The target is a rubrerythrin diiron-binding domain-containing protein from an unclassified Candidatus Omnitrophota bacterium, and the sequence may be one domain of it. The binder is a 125-residue nanobody. All structures and binding changes here are computed, not measured in a lab.

Target sequence: MISKERLLAGLNESIYIEEGMITLYANFAKALLKETRDIEEKTKDKIIKLLSGLYRDSTRHKESIESLIKDITKSAINEY

Starting binder: QVQLVETGGGLVQTGGSLRLSCKASGRTSDLKNVGWFRQAPGKERDFVAKILVLFELTTYADSVKGRFTISRDNASNMVYLLMNNLKPEDTAVYYCAAGLNEGIFLYGDYYMDYWGQGTQVTVSS

Computed backbone of the complex, before any changes:
Amino acid sequence: MISKERLLAGLNESIYIEEGMITLYANFAKALLKETRDIEEKTKDKIIKLLSGLYRDSTRHKESIESLIKDITKSAINEY
Amino acid sequence: QVQLVETGGGLVQTGGSLRLSCKASGRTSDLKNVGWFRQAPGKERDFVAKILVLFELTTYADSVKGRFTISRDNASNMVYLLMNNLKPEDTAVYYCAAGLNEGIFLYGDYYMDYWGQGTQVTVSS
Repeated sequence: MISKERLLAGLNESIYIEEGMITLYANFAKALLKETRDIEEKTKDKIIKLLSGLYRDSTRHKESIESLIKDITKSAINEY
Repeated sequence: QVQLVETGGGLVQTGGSLRLSCKASGRTSDLKNVGWFRQAPGKERDFVAKILVLFELTTYADSVKGRFTISRDNASNMVYLLMNNLKPEDTAVYYCAAGLNEGIFLYGDYYMDYWGQGTQVTVSS
């Protein structure tokens, strides 16, 4: 059993992690496009597709955690 | 179920500028990229520029690099093509197109899933 306060702190830490991953994927995609070395355009497109999927996954995870935080914040239950 | 409508075409002198606009409406949330193609009379439809929605990555045909700029307004689902230093060779019908794939380096028109009706750009000498 954990306090409502500790539960919310853990969930907020998870949001921070997801936000960091979202930024990482976007920055990597931008850097990849600028790379002029011997990375084939087909390979760049494959990597961009993978990064797009990862970005969407992290966004969905963040949204789910935000919804859970909202529900817990509104709840009268103080122990979980 | 996506509609694309181009505006901003017209007649312009060599060296002039135009900005084309493309408004996407309908089920736009699945669109992964938006781009511009052009077709001169008697020619095949050629790639001009593309923007990948998620990361706003852009690519351009070699013939327009440094002169044309593609951009996107997230809030309005508008995509723009700013065309500077126009040449008679740029005369064509310009089409907005949108795709469901992430391929920023896939330049063929057959990779695009939705098309506008086109807007005429005429560059006089």

Residues are numbered sequentially along each chain, without an antibody numbering scheme.

The starting design sits against target helices, mainly using two loops. From CDR2, L54, F55 and L57 cover a patch that includes the target's A26, A29, L33, I48, L51 and Y55. From CDR3, F105 lies against the target's L33, E41, K44 and D45, while E102 forms a salt bridge with its R56. The binder's K32, in CDR1, is also near that arginine. Each variant is made from the running best, initially this design, and compared with it.

## Variant 1

Problem: The binder's L54 touches target S52 and Y55; L57 touches target A29, K30, L33 and I48; F105 lies on the patch around target D45; and T59 has no steady contact. Characterise the predicted effect of L54H+L57V+T59V+F105K on binding.

Solution: Very unfavourable: predicted binding suffers greatly, and no reliable pose emerges. Three hydrophobic contact residues become smaller, polar or charged, which plausibly weakens both loops' hold, though the blame cannot be divided.

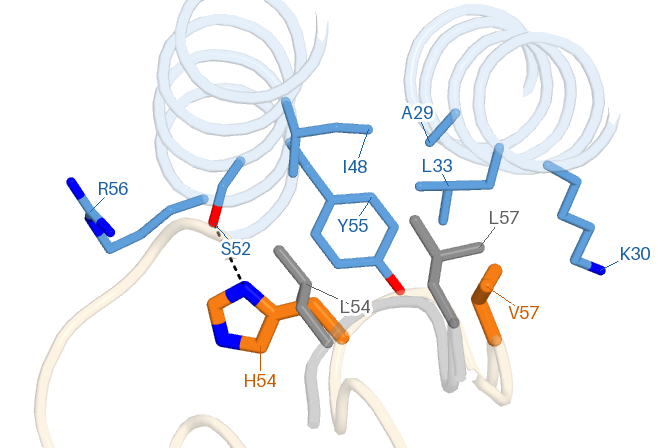
L57V and L54H near target A29, L33, I48 and Y55, with old side chains gray, new ones orange and target residues blue. In every panel, a dashed line is a polar contact in that particular model; the discussion ignores those that don't recur across predictions.

## Variant 2

Problem: The binder's L52 grazes target I48, T59 has no steady partner, E102 pairs with target R56, and Y107 hydrogen-bonds to target E41. Categorise L52M+T59Y+E102Y+Y107W by its predicted effect on affinity.

Solution: Strongly affinity-reducing in the prediction, with no dependable placement. Tyrosine cannot keep the salt bridge and the added bulk may crowd the interface, but no single cause is isolated.

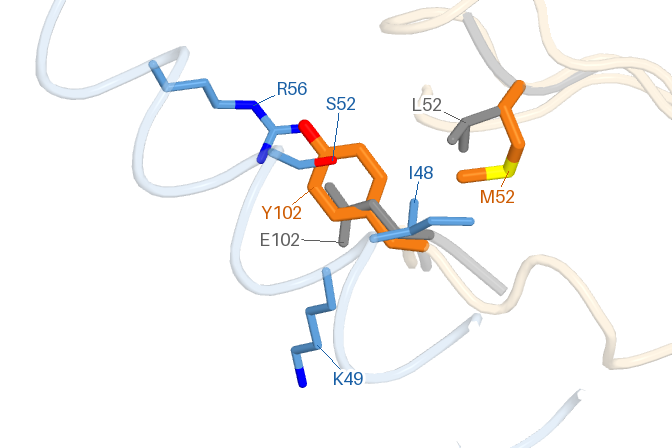
E102Y and L52M laid onto the earlier pose, near target I48, K49, S52 and R56.

## Variant 3

Problem: The binder's L54, L57 and F105 all rest on the target helices, while G103 only brushes target D45. How would predicted binding shift with L54W+L57Y+G103K+F105Y?

Solution: It would likely weaken sharply, and the model finds no convincing pose. Every replacement is larger than the original, so the loops may no longer fit the surface.

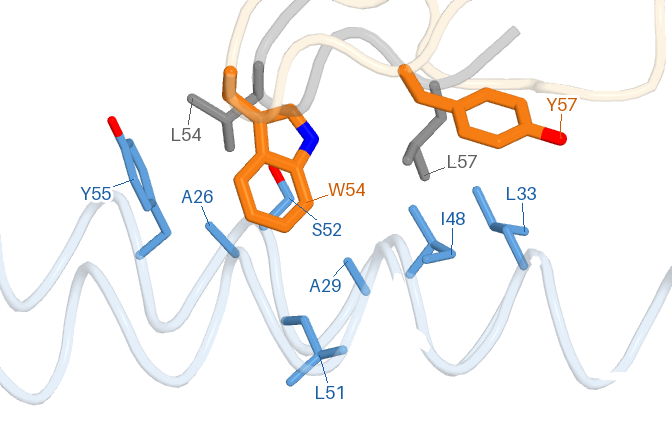
L54W and L57Y near target A29, L33, I48 and Y55.

## Variant 4

Problem: The binder's L57, in CDR2, contacts target A29, K30, L33 and I48. Following L57Q, how does predicted binding compare with the running best?

Solution: It is predicted to bind far worse, with no settled pose. Glutamine is similar in size to leucine, but its amide needs hydrogen-bond partners that this mostly nonpolar patch probably cannot supply.

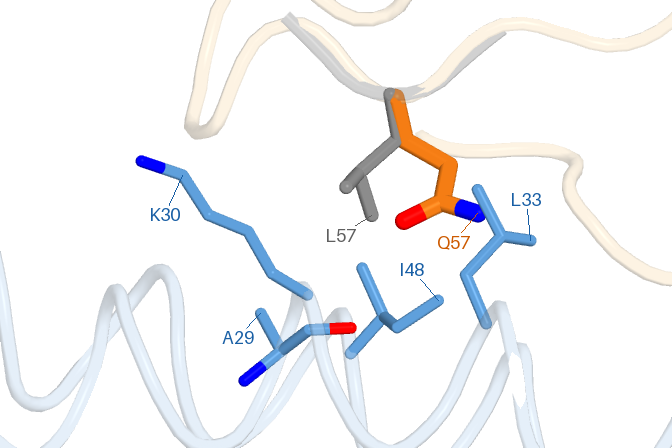
L57Q laid onto the earlier pose, near target A29, K30, L33 and I48.

## Variant 5

Problem: The binder's E102, in CDR3, forms a salt bridge with target R56. Could E102D boost predicted affinity?

Solution: No, binding likely stays level. D102 keeps the bridge and also touches target S52, suggesting that the charge matters more than the side chain's length. The starting design remains the running best.

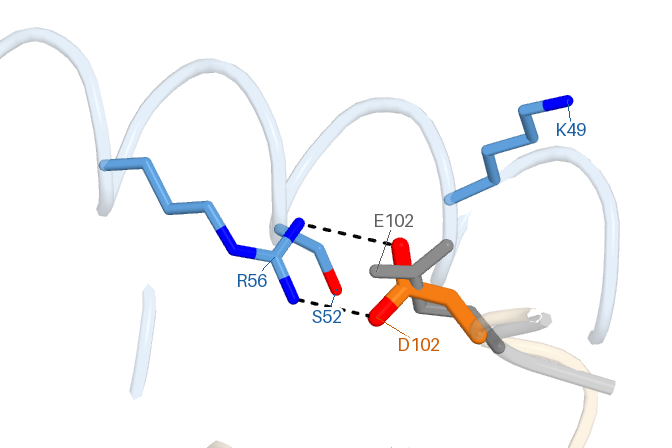
E102D near target K49, S52 and R56.

## Variant 6

Problem: The binder's F55 contacts target A26, A29, L51, S52 and Y55, with L57 packed nearby. I104 and F105 make backbone hydrogen bonds to target D45. Characterise the predicted effect of F55L+L57I+I104Y+F105L.

Solution: Unfavourable: predicted binding suffers, and the pose is uncertain. All four positions stay largely hydrophobic, so shape probably matters too. The two lost phenylalanine rings are suspects, though neither is tested alone here.

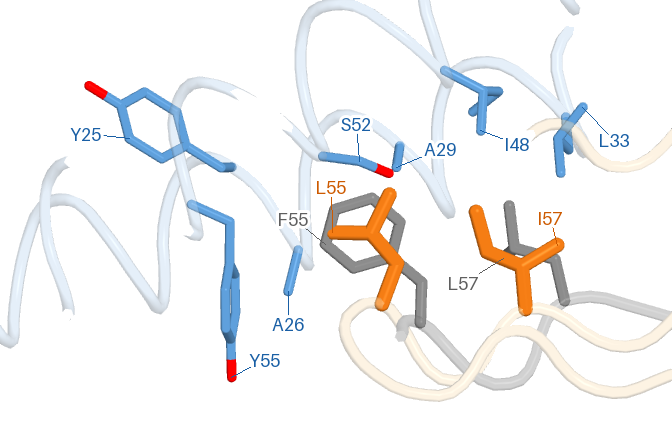
F55L and L57I near target A26, A29, L33 and Y55.

## Variant 7

Problem: The binder's T58 skims target L33, E102 pairs with target R56, and the backbones of I104 and F105 bond to target D45. Categorise the predicted effect of T58S+E102T+I104L+F105P.

Solution: Heavily affinity-reducing by prediction, with no trustworthy pose. Threonine removes the charge, while proline removes both an aromatic ring and a backbone NH. Any of these losses could contribute.

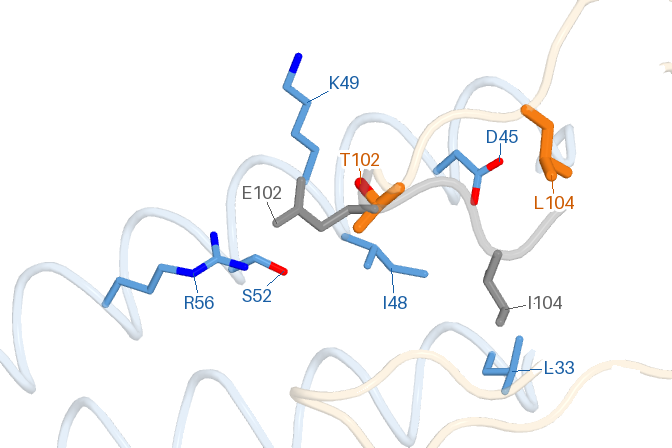
E102T and I104L laid onto the earlier pose, near target D45, I48 and R56.

## Variant 8

Problem: The binder's G103, in CDR3, makes only glancing contact with target D45. How would predicted binding shift with G103I?

Solution: It would probably strengthen, and this becomes the running best. I103 rests on target D45. The binder's I104 now reaches target I48, F105 reaches target L32, and L106 reaches target E41, although L57 loses target I48 and Y107 loses its hydrogen bond. Replacing flexible glycine may help CDR3 settle against the helices.

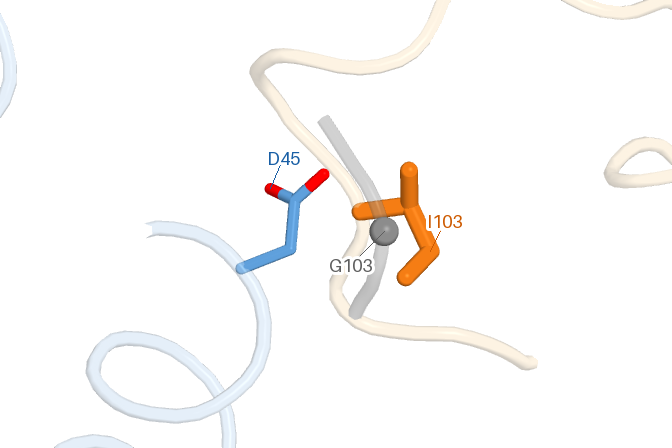
G103I beside target D45.

## Variant 9

Problem: The binder's F105 now contacts target L32, L33, E41, K44, D45 and I48. Following F105Y, how does predicted binding compare with the running best?

Solution: Predicted binding is far worse, and no reliable pose remains. Tyrosine adds only a hydroxyl, which suggests a snug site with no room or partner for a polar tip. This mutation could also help explain variant 3.

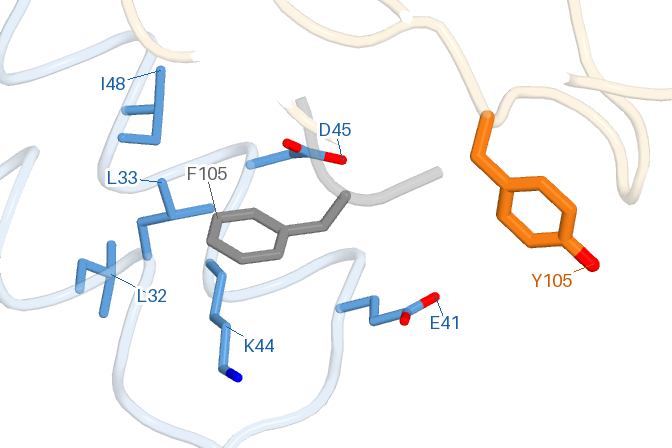
F105Y laid onto the earlier pose, near target L32, L33, K44 and I48.

## Variant 10

Problem: The binder's Y107, in CDR3, has no steady target contact in the running best. Could Y107L boost predicted affinity?

Solution: No, binding likely stays level. Leucine finds no partner either, and the binder's I104 slips off target I48 without evident cost. Position 107 seems to contribute little in this pose, and tyrosine stays.

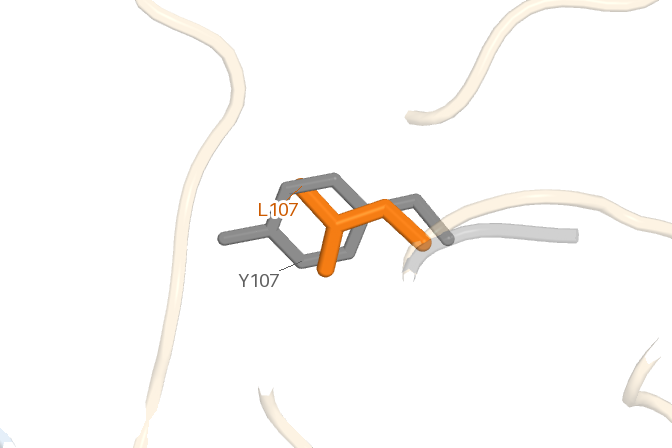
Y107L, with no target residue close enough to draw.

## Variant 11

Problem: The binder's V34 and N101 have no steady contacts. L54 touches target S52, Y55 and R56, while E102 touches target K49 and S52 and pairs with R56. Characterise the predicted effect of V34L+L54I+N101E+E102D.

Solution: Favourable: predicted binding improves, and all four mutations are carried forward. E101 forms a new salt bridge with target K49, and the binder's L106 gains contact with target D45. I54 and D102 keep their predecessors' partners, while L34 has none. The extra charge pair is a plausible reason, but it is not isolated.

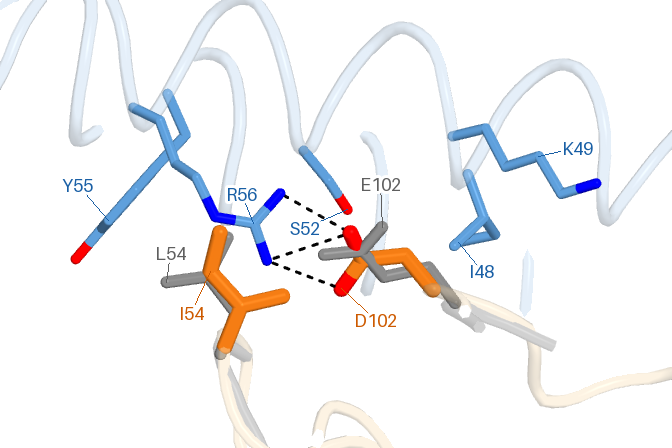
E102D and L54I near target K49, S52, Y55 and R56.

## Variant 12

Problem: The binder's E56 sits between F55 and L57 in CDR2, with no steady target contact. Categorise the predicted effect of E56D.

Solution: Affinity-neutral in the prediction. Aspartate keeps the charge and likewise engages nothing, so shortening the side chain probably matters little. The running best is unchanged.

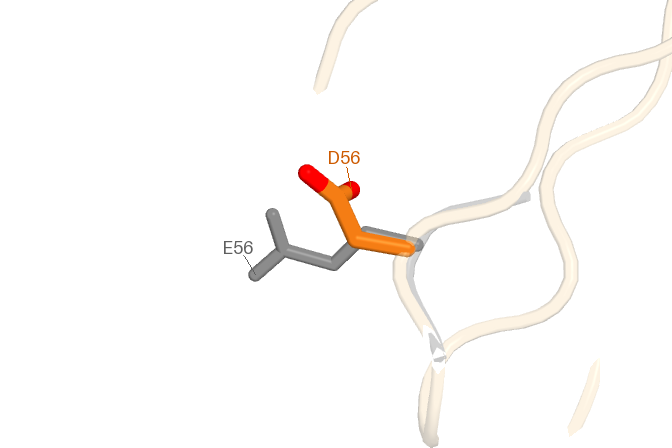
E56D, with no target residue near enough to show.

## Variant 13

Problem: The binder's F55 and F105 each contact a broad target patch, D102 pairs with target R56, and I103 rests on target D45. How would predicted binding shift with F55L+D102S+I103M+F105L?

Solution: It would likely weaken greatly, and the binder has no clear placement. As in variant 6, both rings become leucines, and here a salt-bridging acid goes too. The pattern suggests that the rings matter, without separating their roles.

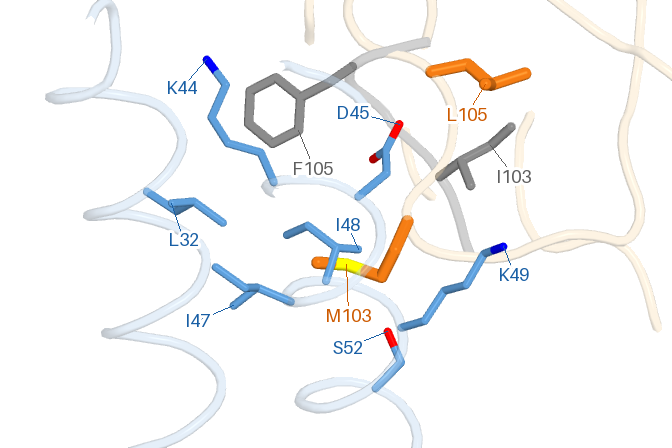
F105L and I103M laid onto the earlier pose, near target L32, K44, D45 and I48.

## Variant 14

Problem: The binder's F55 lies against target A26, A29, L51, S52 and Y55. Following F55K, how does predicted binding compare with the running best?

Solution: It is expected to bind far worse, with no credible pose. Lysine probably cannot cover the patch as a flat ring does, and none of these target residues can balance its charge.

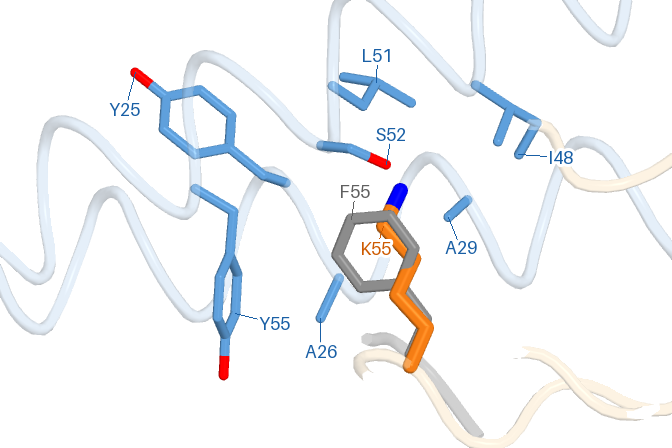
F55K laid onto the earlier pose, near target A26, A29, L51 and Y55.

## Variant 15

Problem: The binder's I103 rests against target D45. Could I103S boost predicted affinity?

Solution: No, binding likely stays level, and isoleucine is kept. S103 hydrogen-bonds to target D45, while the binder's E101 loses its packing on target K49 and L106 loses a backbone bond to D45. Since serine serves about as well, the gain in variant 8 may owe more to replacing glycine than to hydrophobic bulk.

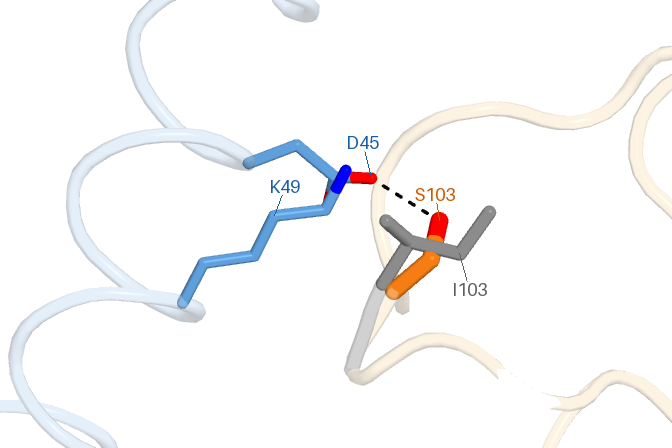
I103S near target D45 and K49.

## Variant 16

Problem: The binder's I54 touches target S52, Y55 and R56, and E101 pairs with target K49. I103 rests on target D45, while I104 touches target I48 and bonds to D45 through its backbone. Characterise the predicted effect of I54L+E101N+I103G+I104G.

Solution: Very unfavourable: predicted binding suffers badly, and no dependable pose is found. Three mutations restore starting residues, giving up the K49 bridge. I104G also strips a packing side chain and leaves two adjacent glycines, which may make CDR3 too floppy. Their separate contributions are unknown.

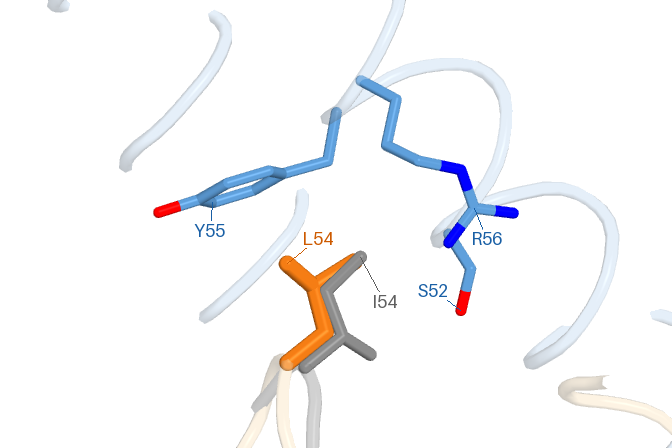
I54L near target S52, Y55 and R56.

## Variant 17

Problem: The binder's I54, in CDR2, lies against target S52, Y55 and R56. Categorise the predicted effect of I54D.

Solution: Strongly affinity-reducing in the model, with no reliable pose. A nearby arginine does not guarantee a useful salt bridge. This position probably needs nonpolar packing against target Y55, which leucine and isoleucine provide and aspartate cannot.

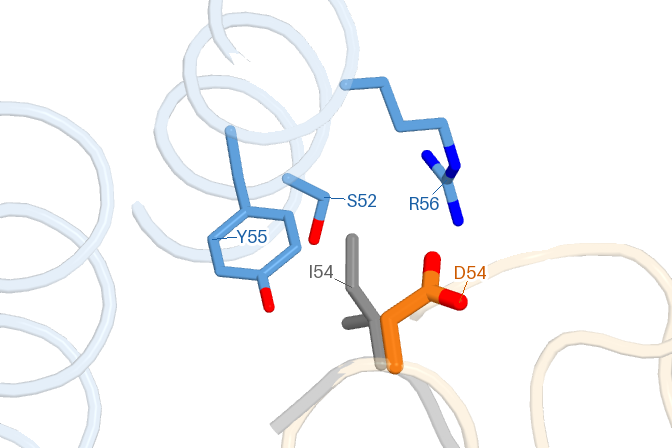
I54D laid onto the earlier pose, near target S52, Y55 and R56.

## Variant 18

Problem: The binder's K32 touches target R56, placing two positive charges close together. Its L31, E56 and Y110 have no steady contacts. How would predicted binding shift with L31V+K32G+E56D+Y110E?

Solution: It would probably strengthen, and all four mutations are kept. None of the new residues steadily touches the target. Elsewhere, the binder's L52 gains target I48 and I104 gains target L33, while D102 loses target K49. Relief of repulsion from R56 is a plausible reason, though K32G is not tested alone. E56D was neutral by itself.

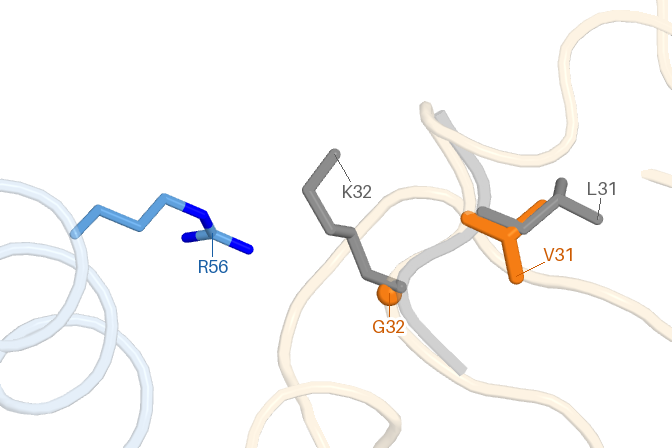
K32G and L31V near target R56.

## What the target wants

The overall best is variant 18, which differs from the start by L31V+K32G+V34L+L54I+E56D+N101E+E102D+G103I+Y110E. It is predicted to bind far better than the starting design, with a moderately confident interface.

Final binder: QVQLVETGGGLVQTGGSLRLSCKASGRTSDVGNLGWFRQAPGKERDFVAKILVIFDLTTYADSVKGRFTISRDNASNMVYLLMNNLKPEDTAVYYCAAGLEDIIFLYGDEYMDYWGQGTQVTVSS

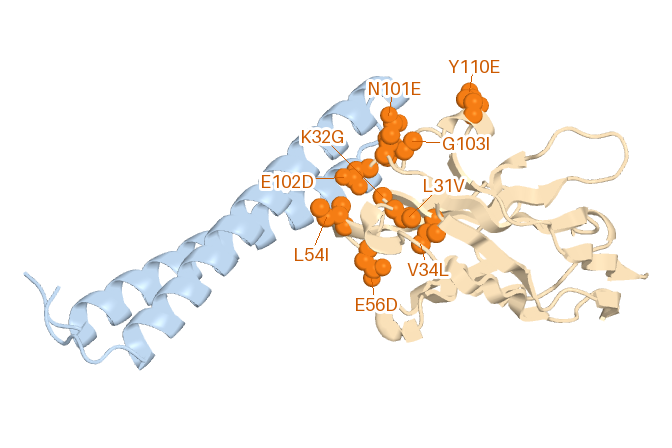
The whole final complex, with the target pale blue, the binder pale orange and side chains that differ from the start as orange spheres.

The predictions favor a hydrophobic core from both loops. In the binder's CDR2, that means leucine or isoleucine at 54 against target Y55, phenylalanine at 55 over target A26, A29 and L51, and leucine at 57 against target A29 and L33. In CDR3, it means I104 and an unsubstituted F105 ring against target L33 and I48, with the backbone of binder residues 104 to 106 hydrogen-bonding to target D45. At 103, isoleucine does better than glycine, and serine does about as well as isoleucine.

Around that core, the predictions favor acids facing the target's basic residues: glutamate or aspartate at binder position 102 for R56 and, less certainly, glutamate at 101 for K49. Binder positions 56 and 107 tolerate the swaps tried. The changes to avoid are polar or charged replacements at binder positions 54, 55 and 57, a hydroxyl on the ring at 105, and probably a positive charge beside the target's R56.